# Nanobody mutations against a viral GIY-YIG protein

Our target was a GIY-YIG domain-containing protein from Cafeteria roenbergensis virus.

Target sequence: MNNYNLYLLTHTIHNRTYLGITNNLQRRIRQHNCEIKGGARYTSSFLLGGNWEYHFIKGKLTKSQALSYERTIKNMRRKGKGKTPVERRMYLIYKVCINLND

Starting nanobody, numbered sequentially along the chain: QVQLQESGGGLVQAGGSLRLSCAASGRTSSIYIIGWFRQAPGTEREFVAAIFRSGGTAYYADSVKGRFTISIDKAKNTVYLQMNSLKPEDTAVYYCAALASRRGPNANSYWGQGTQVTVSS

Modelled complex:
């Protein structure tokens, strides 16, 4: 079953990112924005002002693929390149994920 | 939505130079990162270089740093890879690859067809 997504969130006000996976993009963004329960501790700490938004989504993954990509990119967080948190995460996604999914 | 076409590959002697081009067409303003990967026979495809479309900052694999230069011409929507001091180990098919920033469940990675680079000793 290939209904999982790897995604990167950005915040509309804060210079912050969050990397995660989900099989339900609409429910997950509502959770991150505290519209319903079940969000992550990190994203819930930005409750005042602005919203989390999807910046990047790579869909059509099995759960195993999504977990593997998430783990790999998180383990490489110190190796990101770029001037902003978003650029550093996108560099890692590009270097690792794009090559594996062709 | 985005099409990538590589050109500039060929046969060159060790120590020589080649310049690869990657022409992007379609919704090119959505491209966030574009760059190059390469694959030699019997090996996994490996990262070579990338550039952010917005800032123009370039990043390289250790094996090519100092020899290869990636650049982008936004007006022409074309990415270049200048390859100097080529070695037989650089022999591979070179692929242009881009990630587009967009919302929705069908995230977009785009690949060209590849261009062969052969470096003879």
């Amino acid at each position: 079953m290939n209904n999982y997504n790897l995604y990167l969130l950005t915040h509309t006000i804060h210079n912050r990112t969050y990397l995660g996976i989900t099989n339900n993009l609409q429910r997950r963004i509502r959770q991150h924005n505290c519209e319903i329960k079940g969000g992550a501790r990190y994203t819930s700490s930005f409750l005042l002002g602005g919203n989390w938004e999807y910046h990047f989504i790579k869909g059509k993954l099995t759960k195993s693929q999504a977990l593997s990509y998430e783990r790999t990119i998180k383990n490489m967080r110190r190796k990101g390149k770029g001037k902003t948190p978003v650029e550093r995460r996108m560099y890692l996604i590009y270097k690792v994920c794009i090559n594996l999914n062709d | 939505q985005v099409q990538l076409q590589e050109s500039g590959g060929g046969l060159v002697q060790a120590g020589g130079s080649l310049r690869l081009s990657c022409a992007a067409s379609g919704r090119t303003s959505s491209i966030y990162i574009i760059g190059w990967f390469r694959q030699a026979p019997g090996t996994e495809r490996e990262f070579v270089a990338a550039i952010f479309r917005s800032g123009g900052t370039a990043y390289y694999a250790d094996s090519v740093k100092g020899r290869f230069t990636i650049s982008i011409d936004k007006a022409k929507n074309t990415v270049y890879l200048q390859m100097n001091s080529l070695k037989p180990e650089d022999t591979a098919v070179y692929y242009c690859a881009a990630l587009a920033s967009r919302r929705g469940p069908n995230a977009n990675s785009y690949w060209g067809q590849g261009t062969q680079v052969t470096v003879s000793s």

Every structure here was predicted, and every verdict on binding came from evaluating those models rather than from measurement.

## Step 1: I33->V/Y59->R

We began with a pair of mutations. The binder's I33, in CDR1, rested against target Y94. Its Y59, in CDR2, lay against target K81, G82 and Y91 and hydrogen-bonded to the G82 backbone.

The pair ranked worse, so we kept the starting design. Valine still reached Y94, while arginine retained the tyrosine's neighbors, moved the hydrogen bond to the K81 backbone and added a salt bridge with target E87. Those contacts did not explain the loss, and neither mutation could be blamed individually.

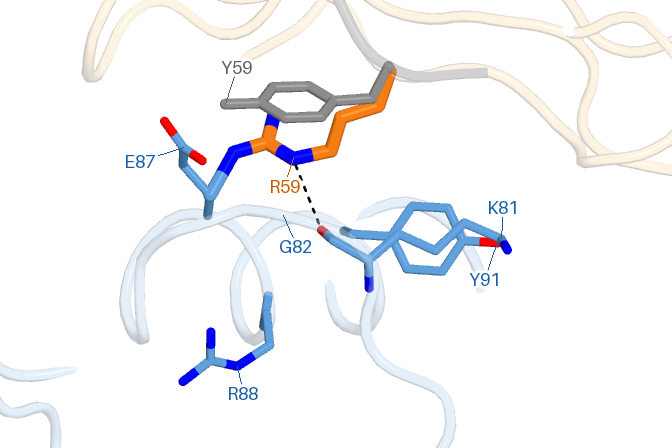
Y59->R near target K81, G82, E87 and Y91, with the old binder laid onto the new pose; in close-ups the old side chain is gray, the new one orange and target residues blue. Dashes in these pictures mark polar contacts in a single prediction; the text goes by what most predictions agree on, which may be fewer bonds.

## Step 2: L99->W

In CDR3, the binder's L99 sat among target F56, I93, Y94 and I98, a hydrophobic patch where a strand meets a helix.

Tryptophan ranked far worse and was dropped. The nanobody could no longer be placed reliably, so we had no new contacts to read. Perhaps the indole was too bulky for a space that suited leucine.

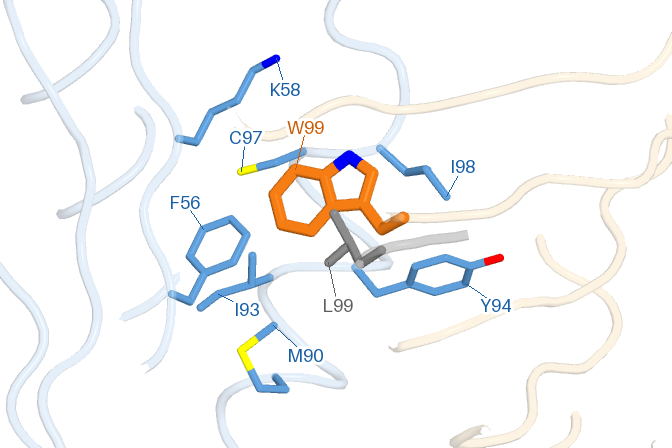
L99->W with target F56, I93, Y94 and I98.

## Step 3: Y59->W

Back in CDR2, we still had the original Y59, touching target K81, G82 and Y91 and bonded to the G82 backbone.

This mutation was predicted to strengthen binding, and it became the running best. Tryptophan hydrogen-bonded to the K81 backbone and lay against K81, E87 and Y91. Elsewhere, binder Y32 gained a hydrogen bond to target H55, and binder T57 one to E87. The broader ring may have bridged the target's loop and helix more fully in this pose.

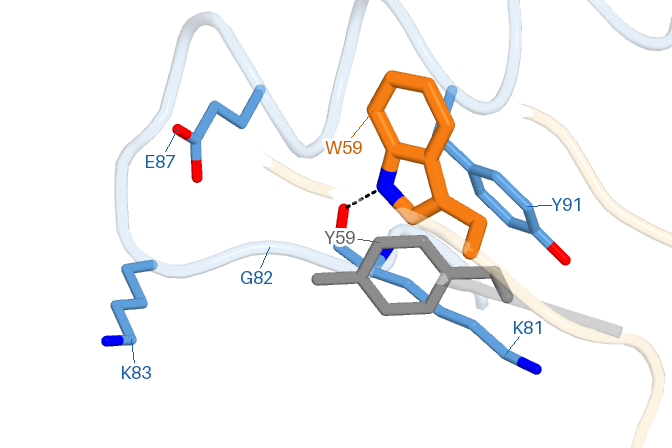
Y59->W beside target K81, G82, E87 and Y91.

## Step 4: W59->D

Next, that tryptophan, with its bond to the target's K81 backbone and its contacts with E87 and Y91, gave way to a small acid.

The modelled interaction got weaker, and W59 stayed. Aspartate formed salt bridges with target K81 and K95 and a hydrogen bond to Y91, but the pose shifted and the hydrogen bonds just gained by binder Y32 and T57 disappeared. In this background, the rearrangement may have cost more than the charge pairing returned.

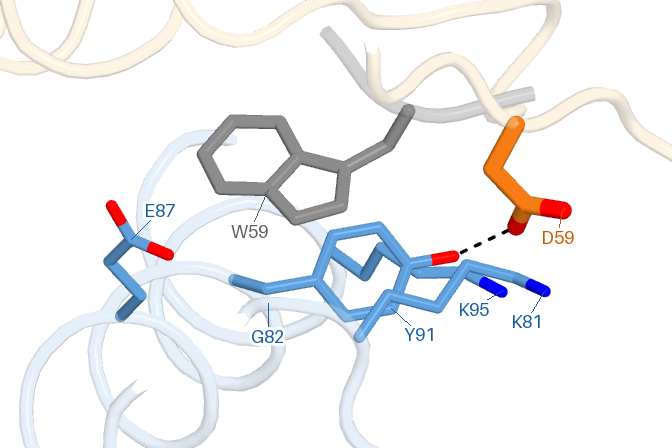
W59->D with target K81, E87, Y91 and K95.

## Step 5: F52->W

The binder's F52, also in CDR2, leaned on E87 and M90 of the target helix.

Enlarging it was computed to be strongly unfavorable, so phenylalanine remained. No dependable complex emerged, and we could only suspect that the larger ring crowded the helix.

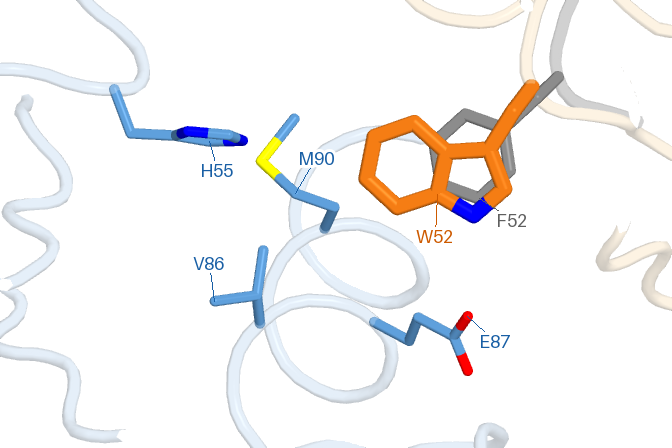
F52->W near target V86, E87 and M90.

## Step 6: I34->T/N106->Y

Here we had two binder residues with little direct involvement. I34 in CDR1 only grazed target Y94, and N106 in CDR3 had no consistent partner.

Predicted affinity was higher, and both mutations entered the running best. Threonine remained marginal, whereas tyrosine settled against target L25 and I57. The pose shifted, bringing binder P105 onto the target strand at Y54, H55 and F56, although binder F47 lost touch with Y91 and Y94. Covering new hydrophobic surface was a plausible benefit, but this step could not divide the credit between the mutations.

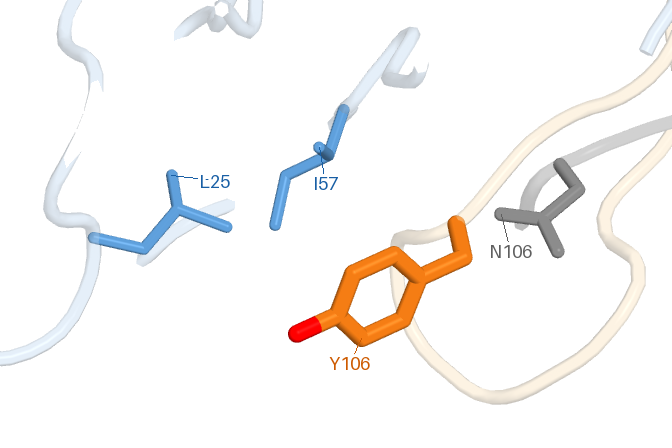
N106->Y with target L25 and I57, the old binder laid onto the new pose.

## Step 7: P105->R

The binder's P105 now lay along the target strand from Y54 to I57, with a hydrogen bond between its backbone and that of I57.

Arginine ranked better and was carried forward. Yet it merely brushed I57, so its own contacts did not account for the gain. Binder Y32 recovered its hydrogen bond to target H55, and binder F47 returned to Y91. Removing proline's constraint may have let CDR3 and its neighbors settle differently.

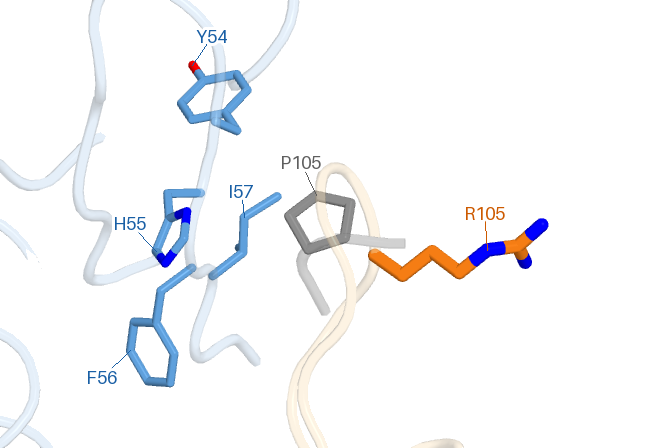
P105->R along target Y54, H55, F56 and I57.

## Step 8: Y106->I/N108->D

In the running best, Y106 hydrogen-bonded to target N5 and covered L25, I57 and G59. Further along CDR3, N108 touched the target's terminal D102.

Together these mutations were predicted to weaken binding greatly, and we kept neither. Isoleucine held on to I57 and G59 but lost N5 and L25, while aspartate had no lasting contact. Shorter reach at 106 could have mattered, as could repulsion between the new acid and D102.

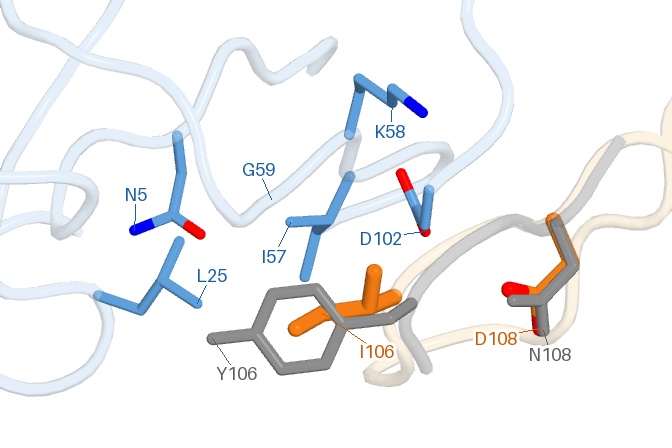
Y106->I/N108->D with target N5, L25, I57, G59 and D102.

## Step 9: S101->I

The binder's S101, in CDR3, made only glancing contact with target H55 and F56.

With isoleucine the ranking was about the same, and serine stayed. The larger side chain skimmed those residues and M90. Binder R105 gained contacts with the target strand, but binder R103 lost its salt bridge to E53, G104 its backbone bond to Y54, and Y106 its bond to N5. The gains and losses may have cancelled.

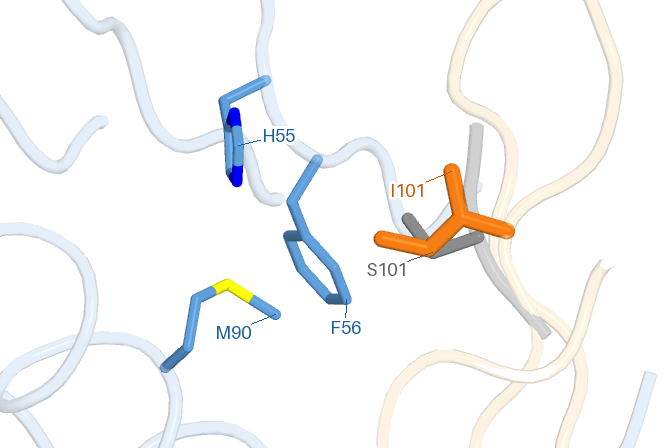
S101->I near target H55, F56 and M90.

## Step 10: S101->N/Y106->E

This step changed the same lightly engaged serine, beside target H55 and F56, along with the tyrosine that spanned target N5, L25, I57 and G59.

The modelled interaction became much weaker, leaving the running best in place. Asparagine hydrogen-bonded to the H55 backbone and glutamate to the G59 backbone, but the ring's packing and its bond to N5 were gone. That loss was the likelier cause, though the pair alone could not establish it.

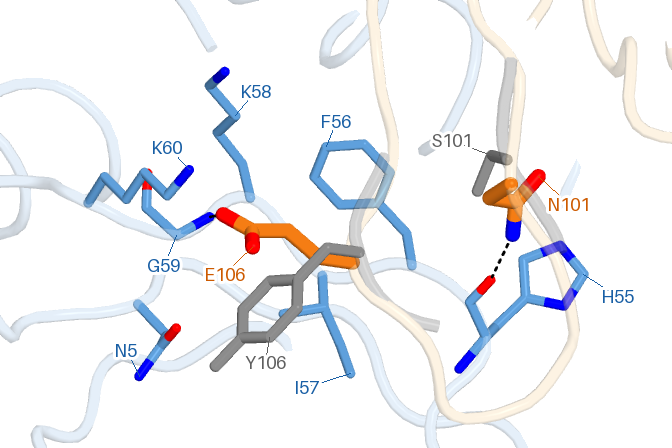
S101->N/Y106->E with target N5, H55, I57 and G59.

## Step 11: Y106->E

What about glutamate alone, replacing the ring that covered target L25, I57 and G59 and bonded to N5?

It too ranked far worse and was discarded. Again it offered only a hydrogen bond to the G59 backbone. This mutation was therefore enough for a large loss without S101->N, probably because a carboxylate is a poor cover for leucine and isoleucine.

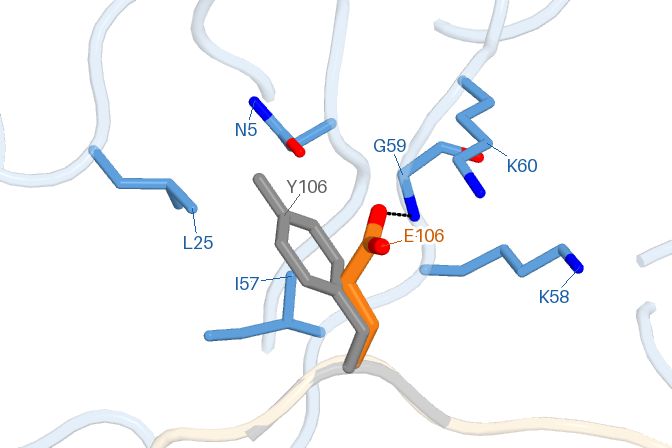
Y106->E beside target N5, L25, I57 and G59.

## Step 12: L99->V

We returned to the binder's L99, which in the current pose nestled against target F56 and Y94.

Predicted affinity was far lower with valine, so leucine was retained. As with tryptophan, the model gave no trustworthy placement. Valine is shorter and branches closer to the backbone, and the two results together suggested a need for leucine's size and shape as well as its hydrophobicity.

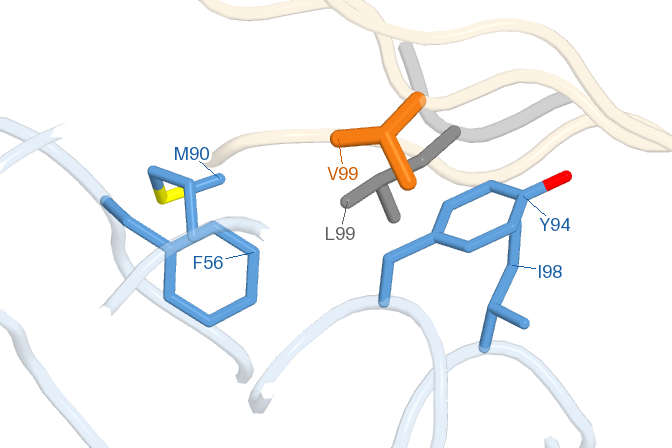
L99->V with target F56, M90, Y94 and I98.

## Step 13: N108->P

The binder's N108 sat against target D102, just after A107, whose backbone paired with target I57.

Proline was computed to be highly unfavorable and was not kept. Contact with D102 faded, which seemed too little to explain so large an effect. Proline also restricts the backbone and lacks an amide hydrogen, so it may have strained this stretch of CDR3.

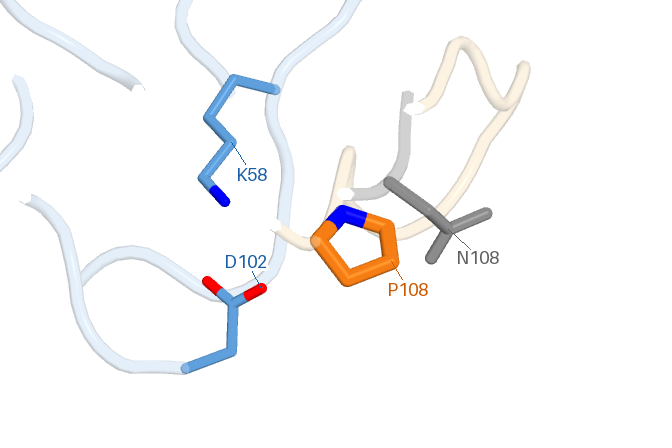
N108->P near target K58 and D102.

## Step 14: Y32->F

In CDR1, Y32 touched target H55 and M90 and hydrogen-bonded to the histidine. This mutation removed just its hydroxyl.

The variant ranked far worse, and tyrosine stayed. Phenylalanine kept M90 but lost H55 altogether, and binder F47 came away from target Y91 and K95. The hydroxyl probably helped hold CDR1 against the target strand.

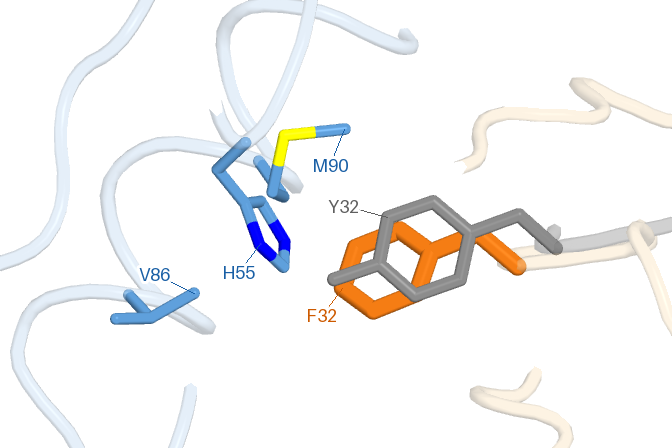
Y32->F with target H55, V86 and M90.

## Step 15: Y106->H

A smaller, more polar ring now replaced the binder tyrosine that bonded to target N5 and lay across L25, I57 and G59.

Histidine was predicted to weaken binding sharply, so we held on to Y106. Only the I57 contact survived. Like isoleucine and glutamate, histidine missed both N5 and L25, suggesting that the site favored tyrosine's combination of length, flat surface and hydroxyl.

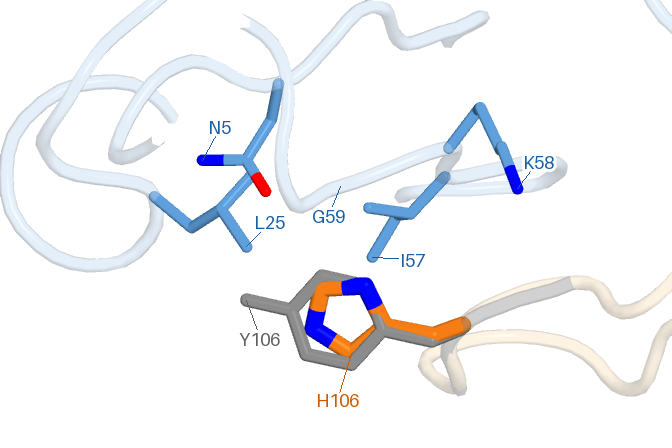
Y106->H beside target N5, L25, I57 and G59.

## Step 16: W59->D

The mutation from step 4 came up again, now in a binder carrying T34, R105 and Y106. Here W59 touched target K81 and Y91 and bonded to the K81 backbone.

This time the modelled interaction got stronger, and D59 joined the running best. Aspartate stayed against K81 and Y91 and formed a salt bridge with target K95. Binder I33, A50 and F52 gained contacts with Y91, although F47 lost its own. The smaller residue may have let the binder close around Y91, with the altered CDR3 now steadying the pose. The same mutation had given opposite results in different backgrounds.

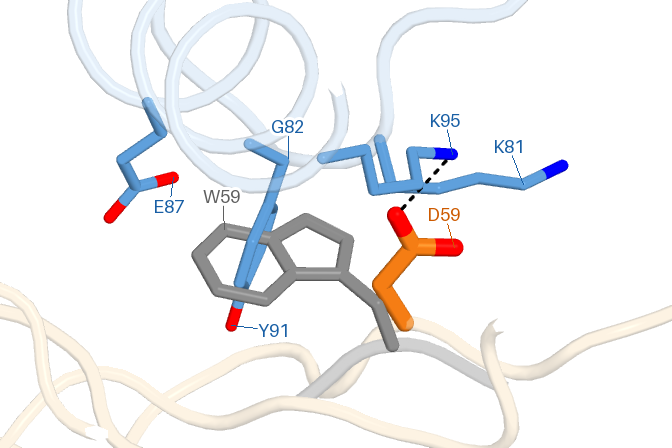
W59->D among target K81, G82, E87, Y91 and K95.

## Step 17: A50->R/F52->R

Both CDR2 residues lay on the target helix. A50 met Y91 and Y94, while F52 touched E87, M90 and Y91 and hydrogen-bonded to Y91 through its own backbone.

With the two arginines, predicted affinity was much lower, and the running best stood. No credible pose was found. Long, charged side chains probably fitted poorly against this largely aromatic and hydrophobic face, but we could not separate their effects.

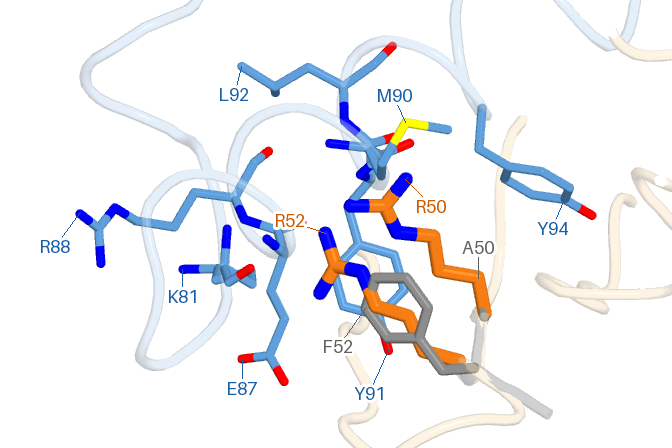
A50->R/F52->R with target E87, M90, Y91 and Y94, the variant laid onto the earlier design's pose.

## Step 18: A98->I

The binder's A98, at the base of CDR3, lay at the fringe of target Y94 and I98.

Predicted binding was essentially unchanged, and alanine remained. The new isoleucine only grazed target I98, which binder L99 now also reached. Presumably the added bulk pointed mostly away from the interface.

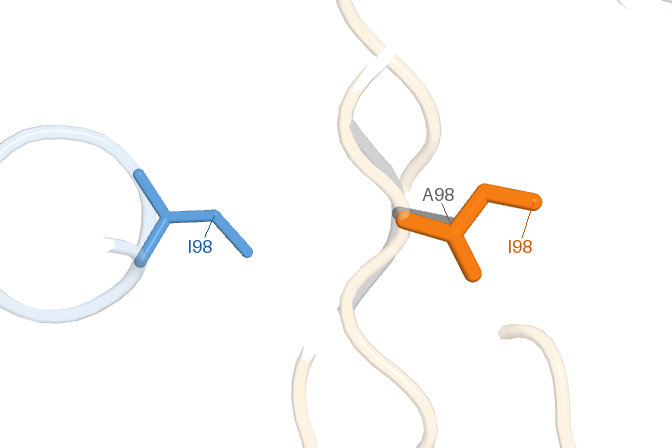
A98->I near target I98.

## Step 19: A98->V/S109->Q

This step changed the same alanine, bordering target Y94 and I98, together with S109 in CDR3, which rested on target I98.

The pair ranked about level with the running best and was not adopted. Valine and glutamine reproduced the old contacts, so their extra atoms apparently found little to do.

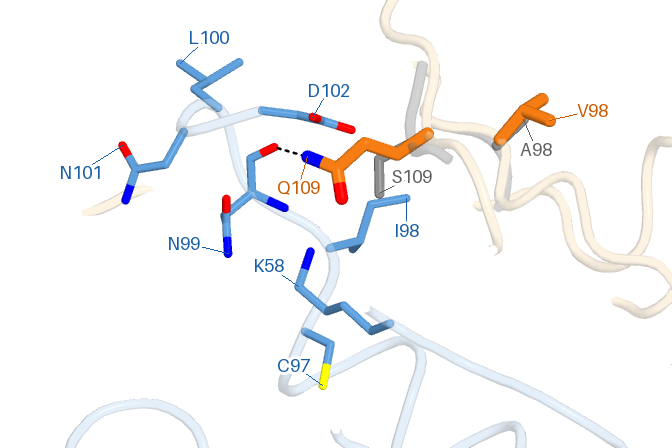
A98->V/S109->Q with target C97, I98, N99 and D102.

## The resulting design

The overall best came from step 16 and differed from the start by I34->T/Y59->D/P105->R/N106->Y. It ranked far better than the starting nanobody, and its interface was predicted with confidence.

Final sequence: QVQLQESGGGLVQAGGSLRLSCAASGRTSSIYITGWFRQAPGTEREFVAAIFRSGGTADYADSVKGRFTISIDKAKNTVYLQMNSLKPEDTAVYYCAALASRRGRYANSYWGQGTQVTVSS

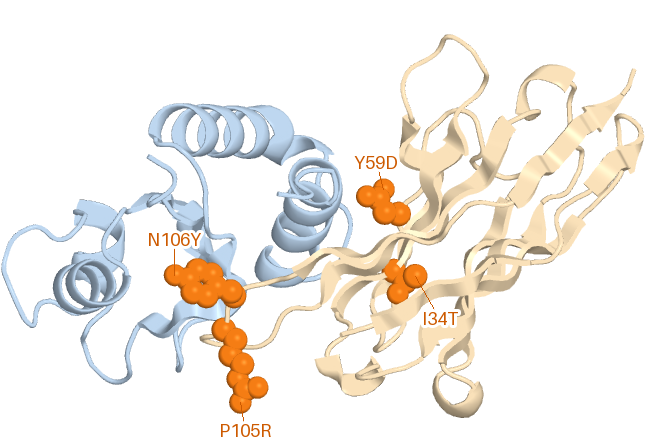
The whole final complex, with the target pale blue, the binder pale orange and side chains that differ from the start as orange spheres.

## What this target wants from a binder

The predictions favored a close hydrophobic fit along the target helix bearing M90, Y91, Y94 and I98. Binder I33, A50 and F52 supplied it, alongside framework F37, F47 and W111, which we never varied. Leucine was favored at binder position 99, between target F56 and Y94.

Along the neighboring strand, the models favored tyrosine at binder 32 for target H55, and tyrosine at 106 for target N5, L25 and I57. CDR3 also paired its G104 and A107 backbones with target Y54 and I57, and its R103 with E53. Arginine was preferred to proline at 105. At 59, aspartate facing target K95 was favored only after the mutations at 34, 105 and 106; before them, tryptophan ranked better.

The predictions argued against resizing L99, enlarging F52, placing arginines at both 50 and 52, replacing either of those tyrosines, and putting proline at 108. Extra bulk at binder 98, 101 or 109 brought no computed gain. Nor was a new salt bridge or hydrogen bond enough for a better prediction when surrounding contacts were lost.